# Substitutions in a minibinder against a Xanthomonas DUF6566 protein

The target was a DUF6566 domain-containing protein from Xanthomonas, possibly a single domain of it.

Target sequence: MSRQSRFETTTYCEHEIRVRVEQASPTAKWTPWVDVYADGGGTRLPRINDGTQTWDTYQDAIAQGFRAGRQLIDKQRQTVDA

Starting minibinder: SLERKLRSLDDEGFMHVGMKQLRAFRRGKLSVARMRAFLRILKRVARGDDLRESFAEVLERHAREHVRRYLQ

Predicted starting complex, target first:
């Protein structure tokens, strides 16, 4: 009864980070997919994750997905400020 | 009906509807009772689908946290 997909979301700097993680089989590594939405949920930032990195646990994959989402938000905020 | 609509959606659409309801709830545009009713339907539709069940659990957690922080 192992889960093959997990979802998590958080708010960071008035953006919403949604992470979906998938496992192809019960023993496979976890692949994260990250979507970031501007506050209010109406505008999605361009996707940055192509699924090339994998992690041993869904917890690690989620954490790394959140880290990637935060980095995208930080980079976009620096670009706007410049 | 809402249940029929949710069953007809792909995963992205299912999650979009759920997040829209959560945002409305956080903004005070949806009562606690209506959010609870929505979550019951969402969970029923999600049954048997790993991603949708995980999503419904997370949505419920965020809704409960909003009640705890701001509505008590």
């Amino acid at each position: 009864m192992s889960r093959q997909s997990r979802f998590e979301t958080t708010t960071y700097c008035e953006h919403e980070i949604r992470v979906r993680v998938e496992q192809a089989s019960p023993t496979a590594k976890w692949t994260p997919w990250v979507d970031v939405y501007a506050d209010g949920g109406g505008t999605r930032l361009p996707r940055i994750n192509d699924g090339t990195q994998t992690w041993d646990t869904y917890q690690d994959a989620i954490a790394q997905g959140f880290r990637a989402g935060r980095q995208l938000i930080d980079k976009q905020r620096q670009t706007v400020d410049a | 009906s809402l249940e029929r609509k949710l069953r007809s959606l792909d995963d992205e659409g299912f999650m979009h509807v759920g997040m829209k309801q959560l945002r409305a709830f956080r903004r005070g545009k949806l009562s606690v009772a209506r959010m609870r009713a929505f979550l019951r339907i969402l969970k029923r539709v999600a049954r048997g689908d790993d991603l949708r069940e995980s999503f419904a659990e997370v949505l419920e957690r965020h809704a409960r946290e909003h009640v705890r922080r701001y509505l008590q």

All structures and binding outcomes here are computational predictions, and none was measured in an assay.

## Trial 1: Positions 23 and 62

The binder received R to W at position 23 and H to Q at position 62. R23 had lain against the target's G40 and G41, hydrogen-bonding to the G40 backbone, close to the like-charged R18. H62 had rested on target T9 and hydrogen-bonded to its backbone.

In terms of predicted binding, the pair was a large step backward from the starting design. The variant could not be placed reliably, and neither substitution could be singled out as the cause.

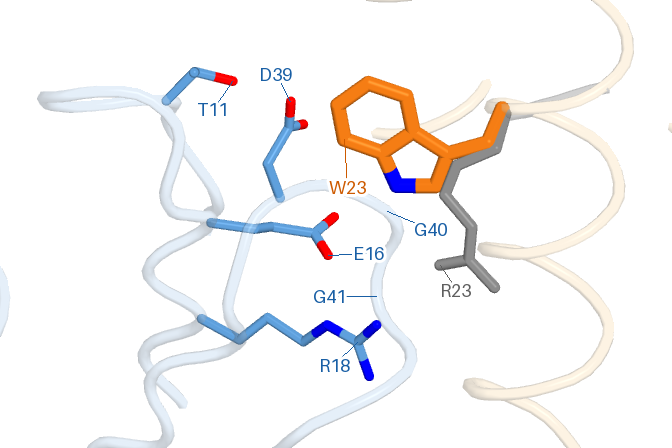
R to W at position 23, overlaid on the earlier pose near target R18, G40 and G41, with the old side chain gray, the new one orange and target residues blue. Here and below, any dashes link polar atoms that lie close in one sampled model; only those that persist from model to model count as bonds in the text.

## Trial 2: Position 23

R to I at position 23 replaced the arginine beside the target's G40–G41 loop, this time alone. Predicted binding was lower, with no dependable pose. Isoleucine's side chain cannot hydrogen-bond, which may matter beside exposed backbone and charged residues.

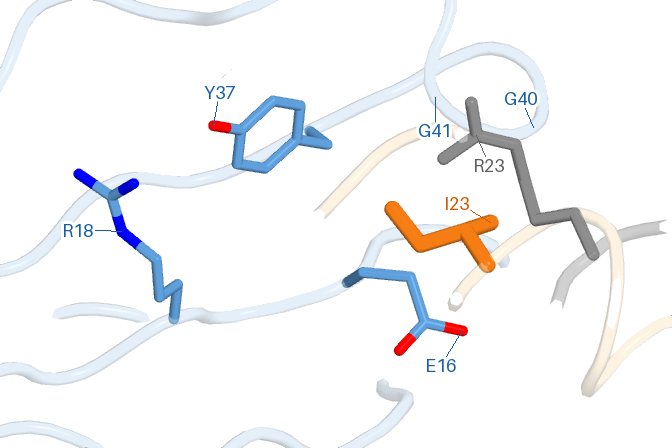
R to I at position 23, near target E16, R18, G40 and G41.

## Trial 3: Position 19

M to L at position 19 changed a binder residue lying against target E16 and R18. The variant likely ranked far below the current lead as a binder, and its placement was uncertain. Leucine is also hydrophobic, but its shorter, branched shape may fit poorly against these long side chains.

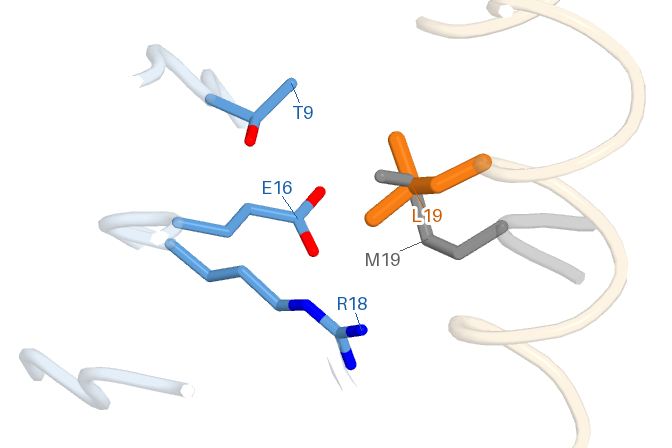
M to L at position 19, with target T9, E16 and R18.

## Trial 4: Position 51

L to D at position 51 altered the binder's contact with target S5 and R20. The substitution was predicted to be strongly affinity-lowering, and no clear binding mode emerged. Despite the nearby arginine, this site probably needed leucine's nonpolar bulk more than an opposite charge.

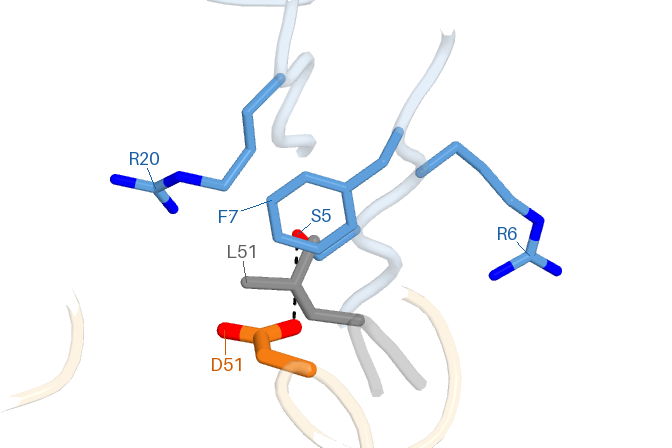
L to D at position 51, with target S5, F7 and R20.

## Trial 5: Positions 51 and 54

This trial combined L to V at position 51 with S to T at position 54. Binder L51 had touched target S5 and R20, while S54 had nestled against target R6 and hydrogen-bonded to the F7 backbone.

For modelled binding, the pair was a major setback, leaving the pose unresolved. Both new residues branch close to the backbone and might have fitted poorly, but their effects could not be separated.

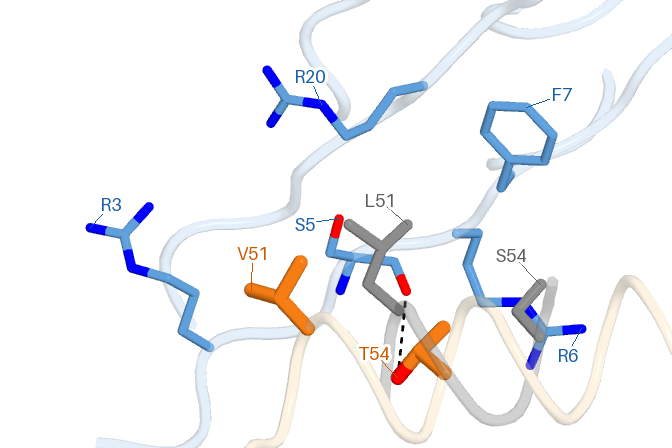
L to V at position 51 and S to T at position 54, near target S5, R6, F7 and R20.

## Trial 6: Position 61

R to K at position 61 changed the binder's salt-bridge partner for target E8. Expected binding was lower, and the complex was not modelled with confidence. Lysine kept the charge, so arginine's reach and broad hydrogen-bonding tip probably mattered too.

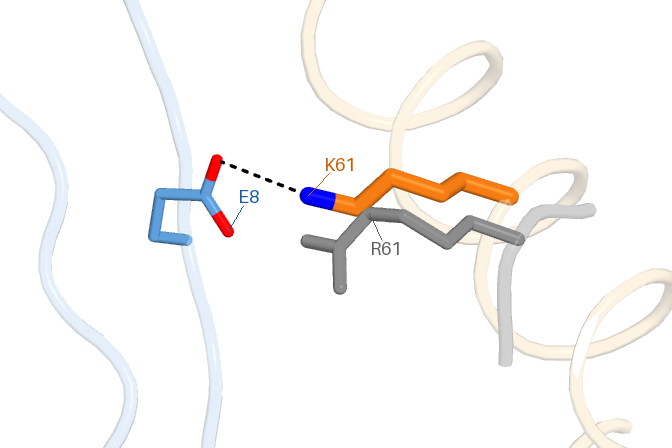
R to K at position 61, with target E8.

## Trial 7: Position 58

V to T at position 58 modified a binder residue that leaned on target F7. With this substitution, the binder was predicted to rank far above the current lead, and it became the new lead.

T58 still touched target F7, now also hydrogen-bonding to its backbone and contacting E8, while binder R23 lost touch with target G41. Threonine has nearly valine's shape, so its hydroxyl likely satisfied an exposed backbone group on the target strand without disturbing the fit.

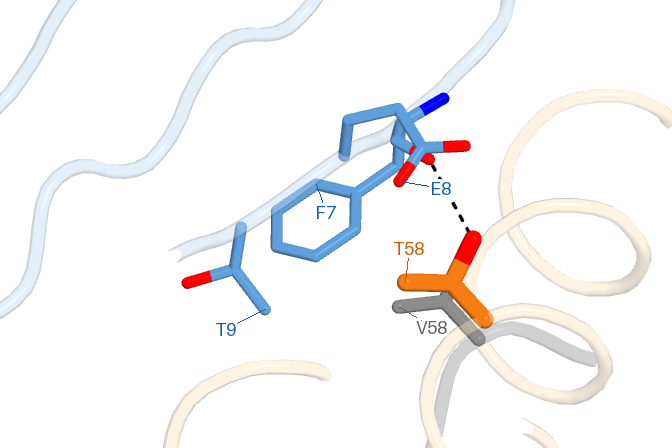
V to T at position 58, with target F7, E8 and T9.

## Trial 8: Position 19

M to E at position 19 replaced the methionine that now lay across target T9, E16 and R18. The variant was computed to be sharply affinity-lowering, with no trustworthy pose. Glutamate might have paired with target R18, but it also brought like charge toward E16 and sacrificed nonpolar surface.

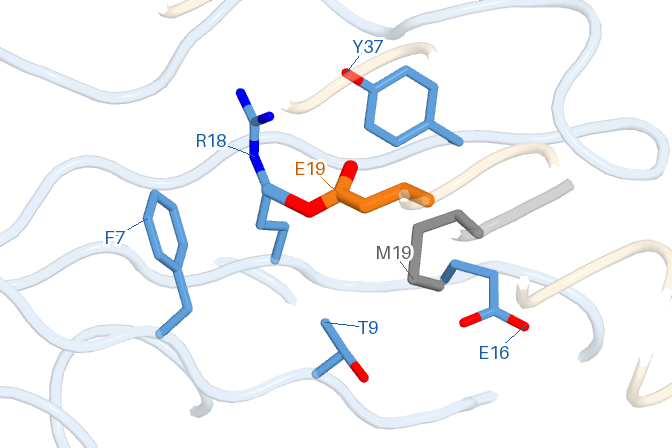
M to E at position 19, near target T9, E16 and R18.

## Trial 9: Position 50

D to E at position 50 lengthened a binder side chain that only grazed target S2, R3, Q4 and S5. In predicted binding, this was a long step back from the current lead, and the binder's position became uncertain. Such light contacts did not explain so large a loss.

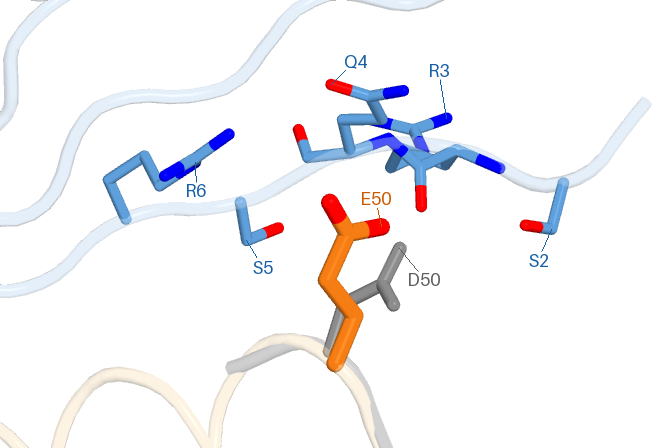
D to E at position 50, overlaid on the earlier pose beside target S2 through R6.

## Trial 10: Position 62

H to Q at position 62, now made alone, replaced the histidine that rested on target T9 and bonded to its backbone. Computed binding was much lower. Binder Q62 preserved the hydrogen bond but lost the packing, suggesting that the flat ring supplied a fit that glutamine could not.

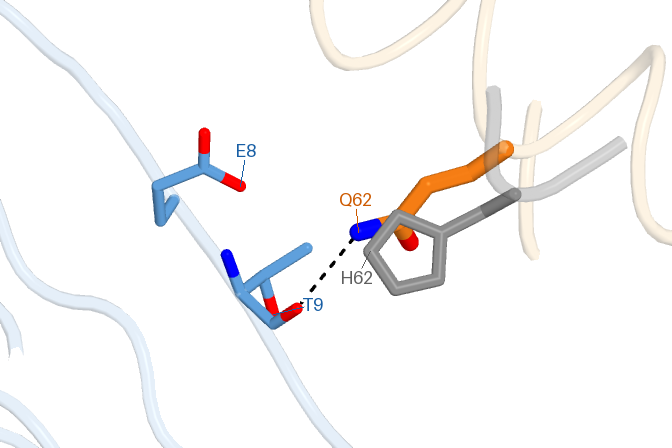
H to Q at position 62, with target E8 and T9.

## Trial 11: Position 64

R to E at position 64 reversed the charge of a binder residue with no lasting target contact. The variant likely ranked above the current lead as a binder and was carried forward.

E64 made no lasting contact either, so direct interactions did not explain the gain. A less positive binder may have better suited this arginine-rich target surface.

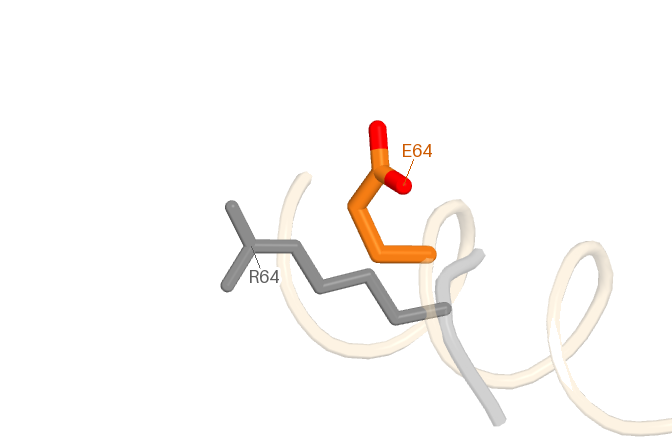
R to E at position 64, with no target residue near enough to be drawn.

## Trial 12: Position 16

H to N at position 16 changed another binder residue lacking a consistent target contact. It was predicted to be affinity-preserving and was not kept.

Binder N16 hydrogen-bonded to target R18, and binder E12 gained a salt bridge with target R44, but binder E53 lost its bridge to target R3. These changes may have roughly cancelled.

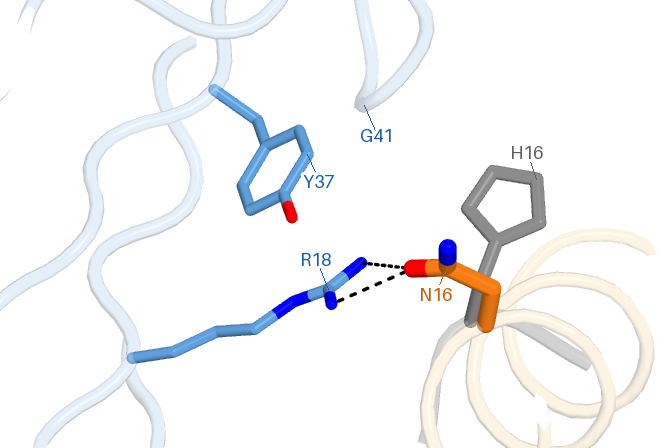
H to N at position 16, with target R18, Y37 and G41.

## Trial 13: Position 58

T to V at position 58 removed the hydroxyl from the binder residue that bonded to the target's F7 backbone and touched F7 and E8. For predicted binding, the reversal was a large step backward, and the pose became unreliable. This supported the inference that the hydroxyl helped anchor the helix.

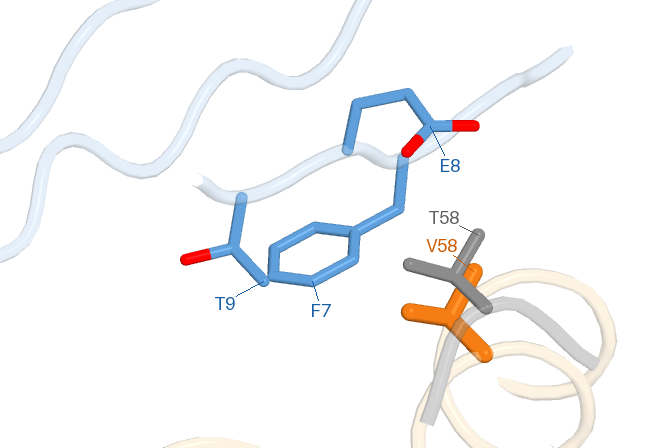
T to V at position 58, with target F7, E8 and T9.

## Trial 14: Positions 23 and 57

The binder received R to Q at position 23 and E to F at position 57. In the current lead, R23 formed a salt bridge with target E16, sat near R18, touched G40 and G41, and bonded to the G40 backbone. Binder E57 formed a salt bridge with target R3.

Modelled binding fell steeply. Q23 retained only the backbone bond, F57 found no stable contact, and binder D50 and E53 also disengaged from target R3. Losing the acidic contacts around R3 plausibly hurt, although neither substitution was isolated.

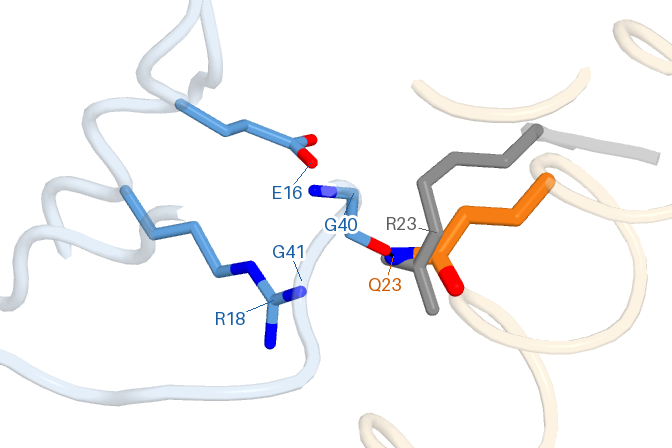
R to Q at position 23, with target E16, R18, G40 and G41.

## Trial 15: Position 54

S to T at position 54, alone this time, added a methyl group to the binder serine that touched target R6 and bonded to the F7 backbone. The variant was expected to rank far below the current lead and had no well-defined pose. The hydroxyl remained, so crowding against the strand was a likely cause.

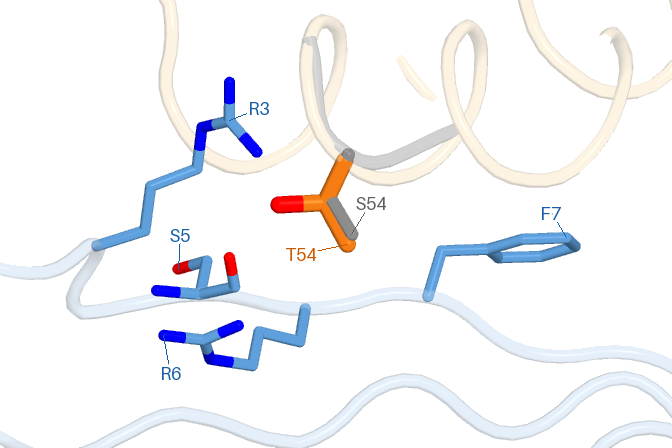
S to T at position 54, overlaid on the earlier pose near target S5, R6 and F7.

## Trial 16: Positions 19 and 51

M to L at position 19 accompanied L to G at position 51. Binder M19 had covered target T9, E16 and R18, and binder L51 had touched target S5 and R20.

The pair was predicted to be strongly affinity-lowering, without a credible placement. Leucine at position 19 had already fared badly alone, so the cost of glycine, which removes the side chain and tends to loosen helices, remained unknown.

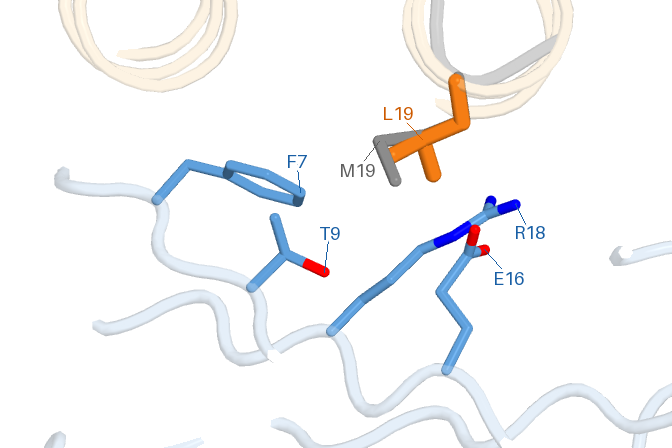
M to L at position 19, overlaid on the earlier pose near target T9, E16 and R18.

## Trial 17: Position 19

M to T at position 19 shortened the binder side chain spanning target T9, E16 and R18. In computed binding, this was another large retreat, with the pose again in doubt. Together with leucine and glutamate, it suggested that the site favored a long, flexible, nonpolar chain.

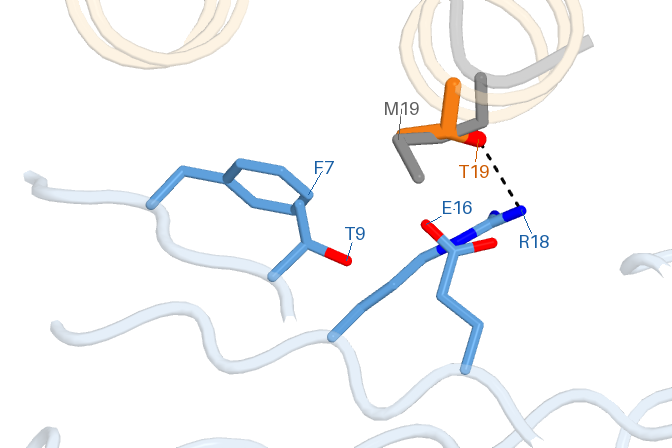
M to T at position 19, near target T9, E16 and R18.

## Trial 18: Positions 23 and 55

R to T at position 23 came with F to V at position 55. Binder R23 had paired with target E16 and engaged the G40–G41 loop, close to the positive R18. Binder F55 had lain against target F7.

Predicted binding was higher, and the variant became the current lead. T23 hydrogen-bonded to target E16 and touched G40, while V55 kept contact with F7. Binder E12 gained a salt bridge with target R44, binder H16 a hydrogen bond to target R18, and binder M19 contact with target F7.

Threonine may have eased repulsion while keeping a polar contact, and valine may have let the binder settle around target F7. Neither could be credited alone.

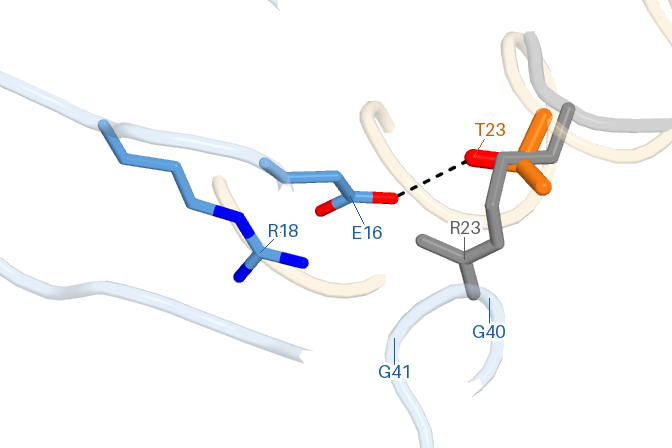
R to T at position 23, with target E16, R18, G40 and G41.

## Trial 19: Position 61

R to Y at position 61 replaced the binder arginine paired with target E8. The variant likely ranked far below the current lead as a binder and could not be positioned with confidence. Uncharged tyrosine cannot form that salt bridge, a probable reason for the loss.

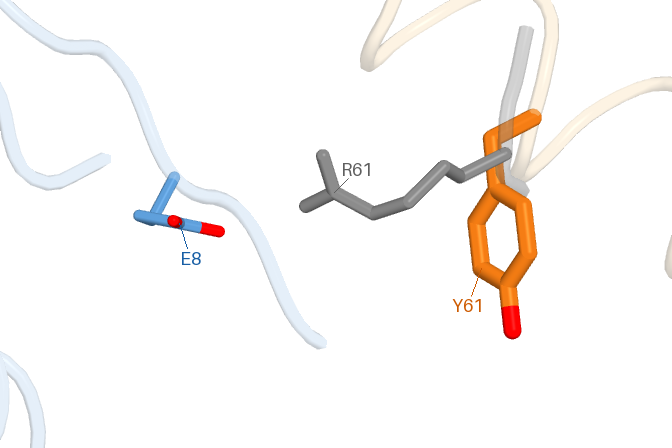
R to Y at position 61, with target E8.

## What the predictions favored

The best design came from trial 18, with a confidently modelled interface and much better predicted binding than the start. It carried R to T at position 23, F to V at position 55, V to T at position 58 and R to E at position 64.

Final sequence: SLERKLRSLDDEGFMHVGMKQLTAFRRGKLSVARMRAFLRILKRVARGDDLRESVAETLERHAEEHVRRYLQ

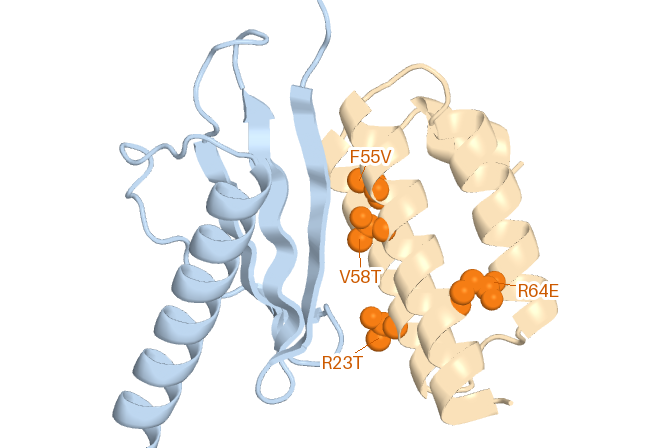
The final complex, with the target pale blue, the binder pale orange and side chains that differ from the start as orange spheres.

The predictions favored a binder helix running along the target strand from Q4 to T9 and hydrogen-bonding to its backbone. This called for a short aspartate at binder position 50, serine at 54, threonine at 58 and histidine at 62, with arginine at 61 pairing with target E8.

Nonpolar contact came from binder L51 against target S5 and R20, and from binder M15, M19 and V55 around target F7. M19 also spanned target T9, E16 and R18, and every replacement tried there fared poorly. Nearby, binder E12 paired with target R44 and R47, and binder H16 bonded to target R18. A small polar residue at binder position 23 was favored in combination with valine at 55, as was glutamate at 64, away from the contacts.

The predictions argued against isoleucine at binder position 23, aspartate at 51, and even conservative substitutions at 19, 50, 54, 61 and 62. The largest predicted gain came from keeping a side chain's shape while adding a hydroxyl within reach of the target's backbone.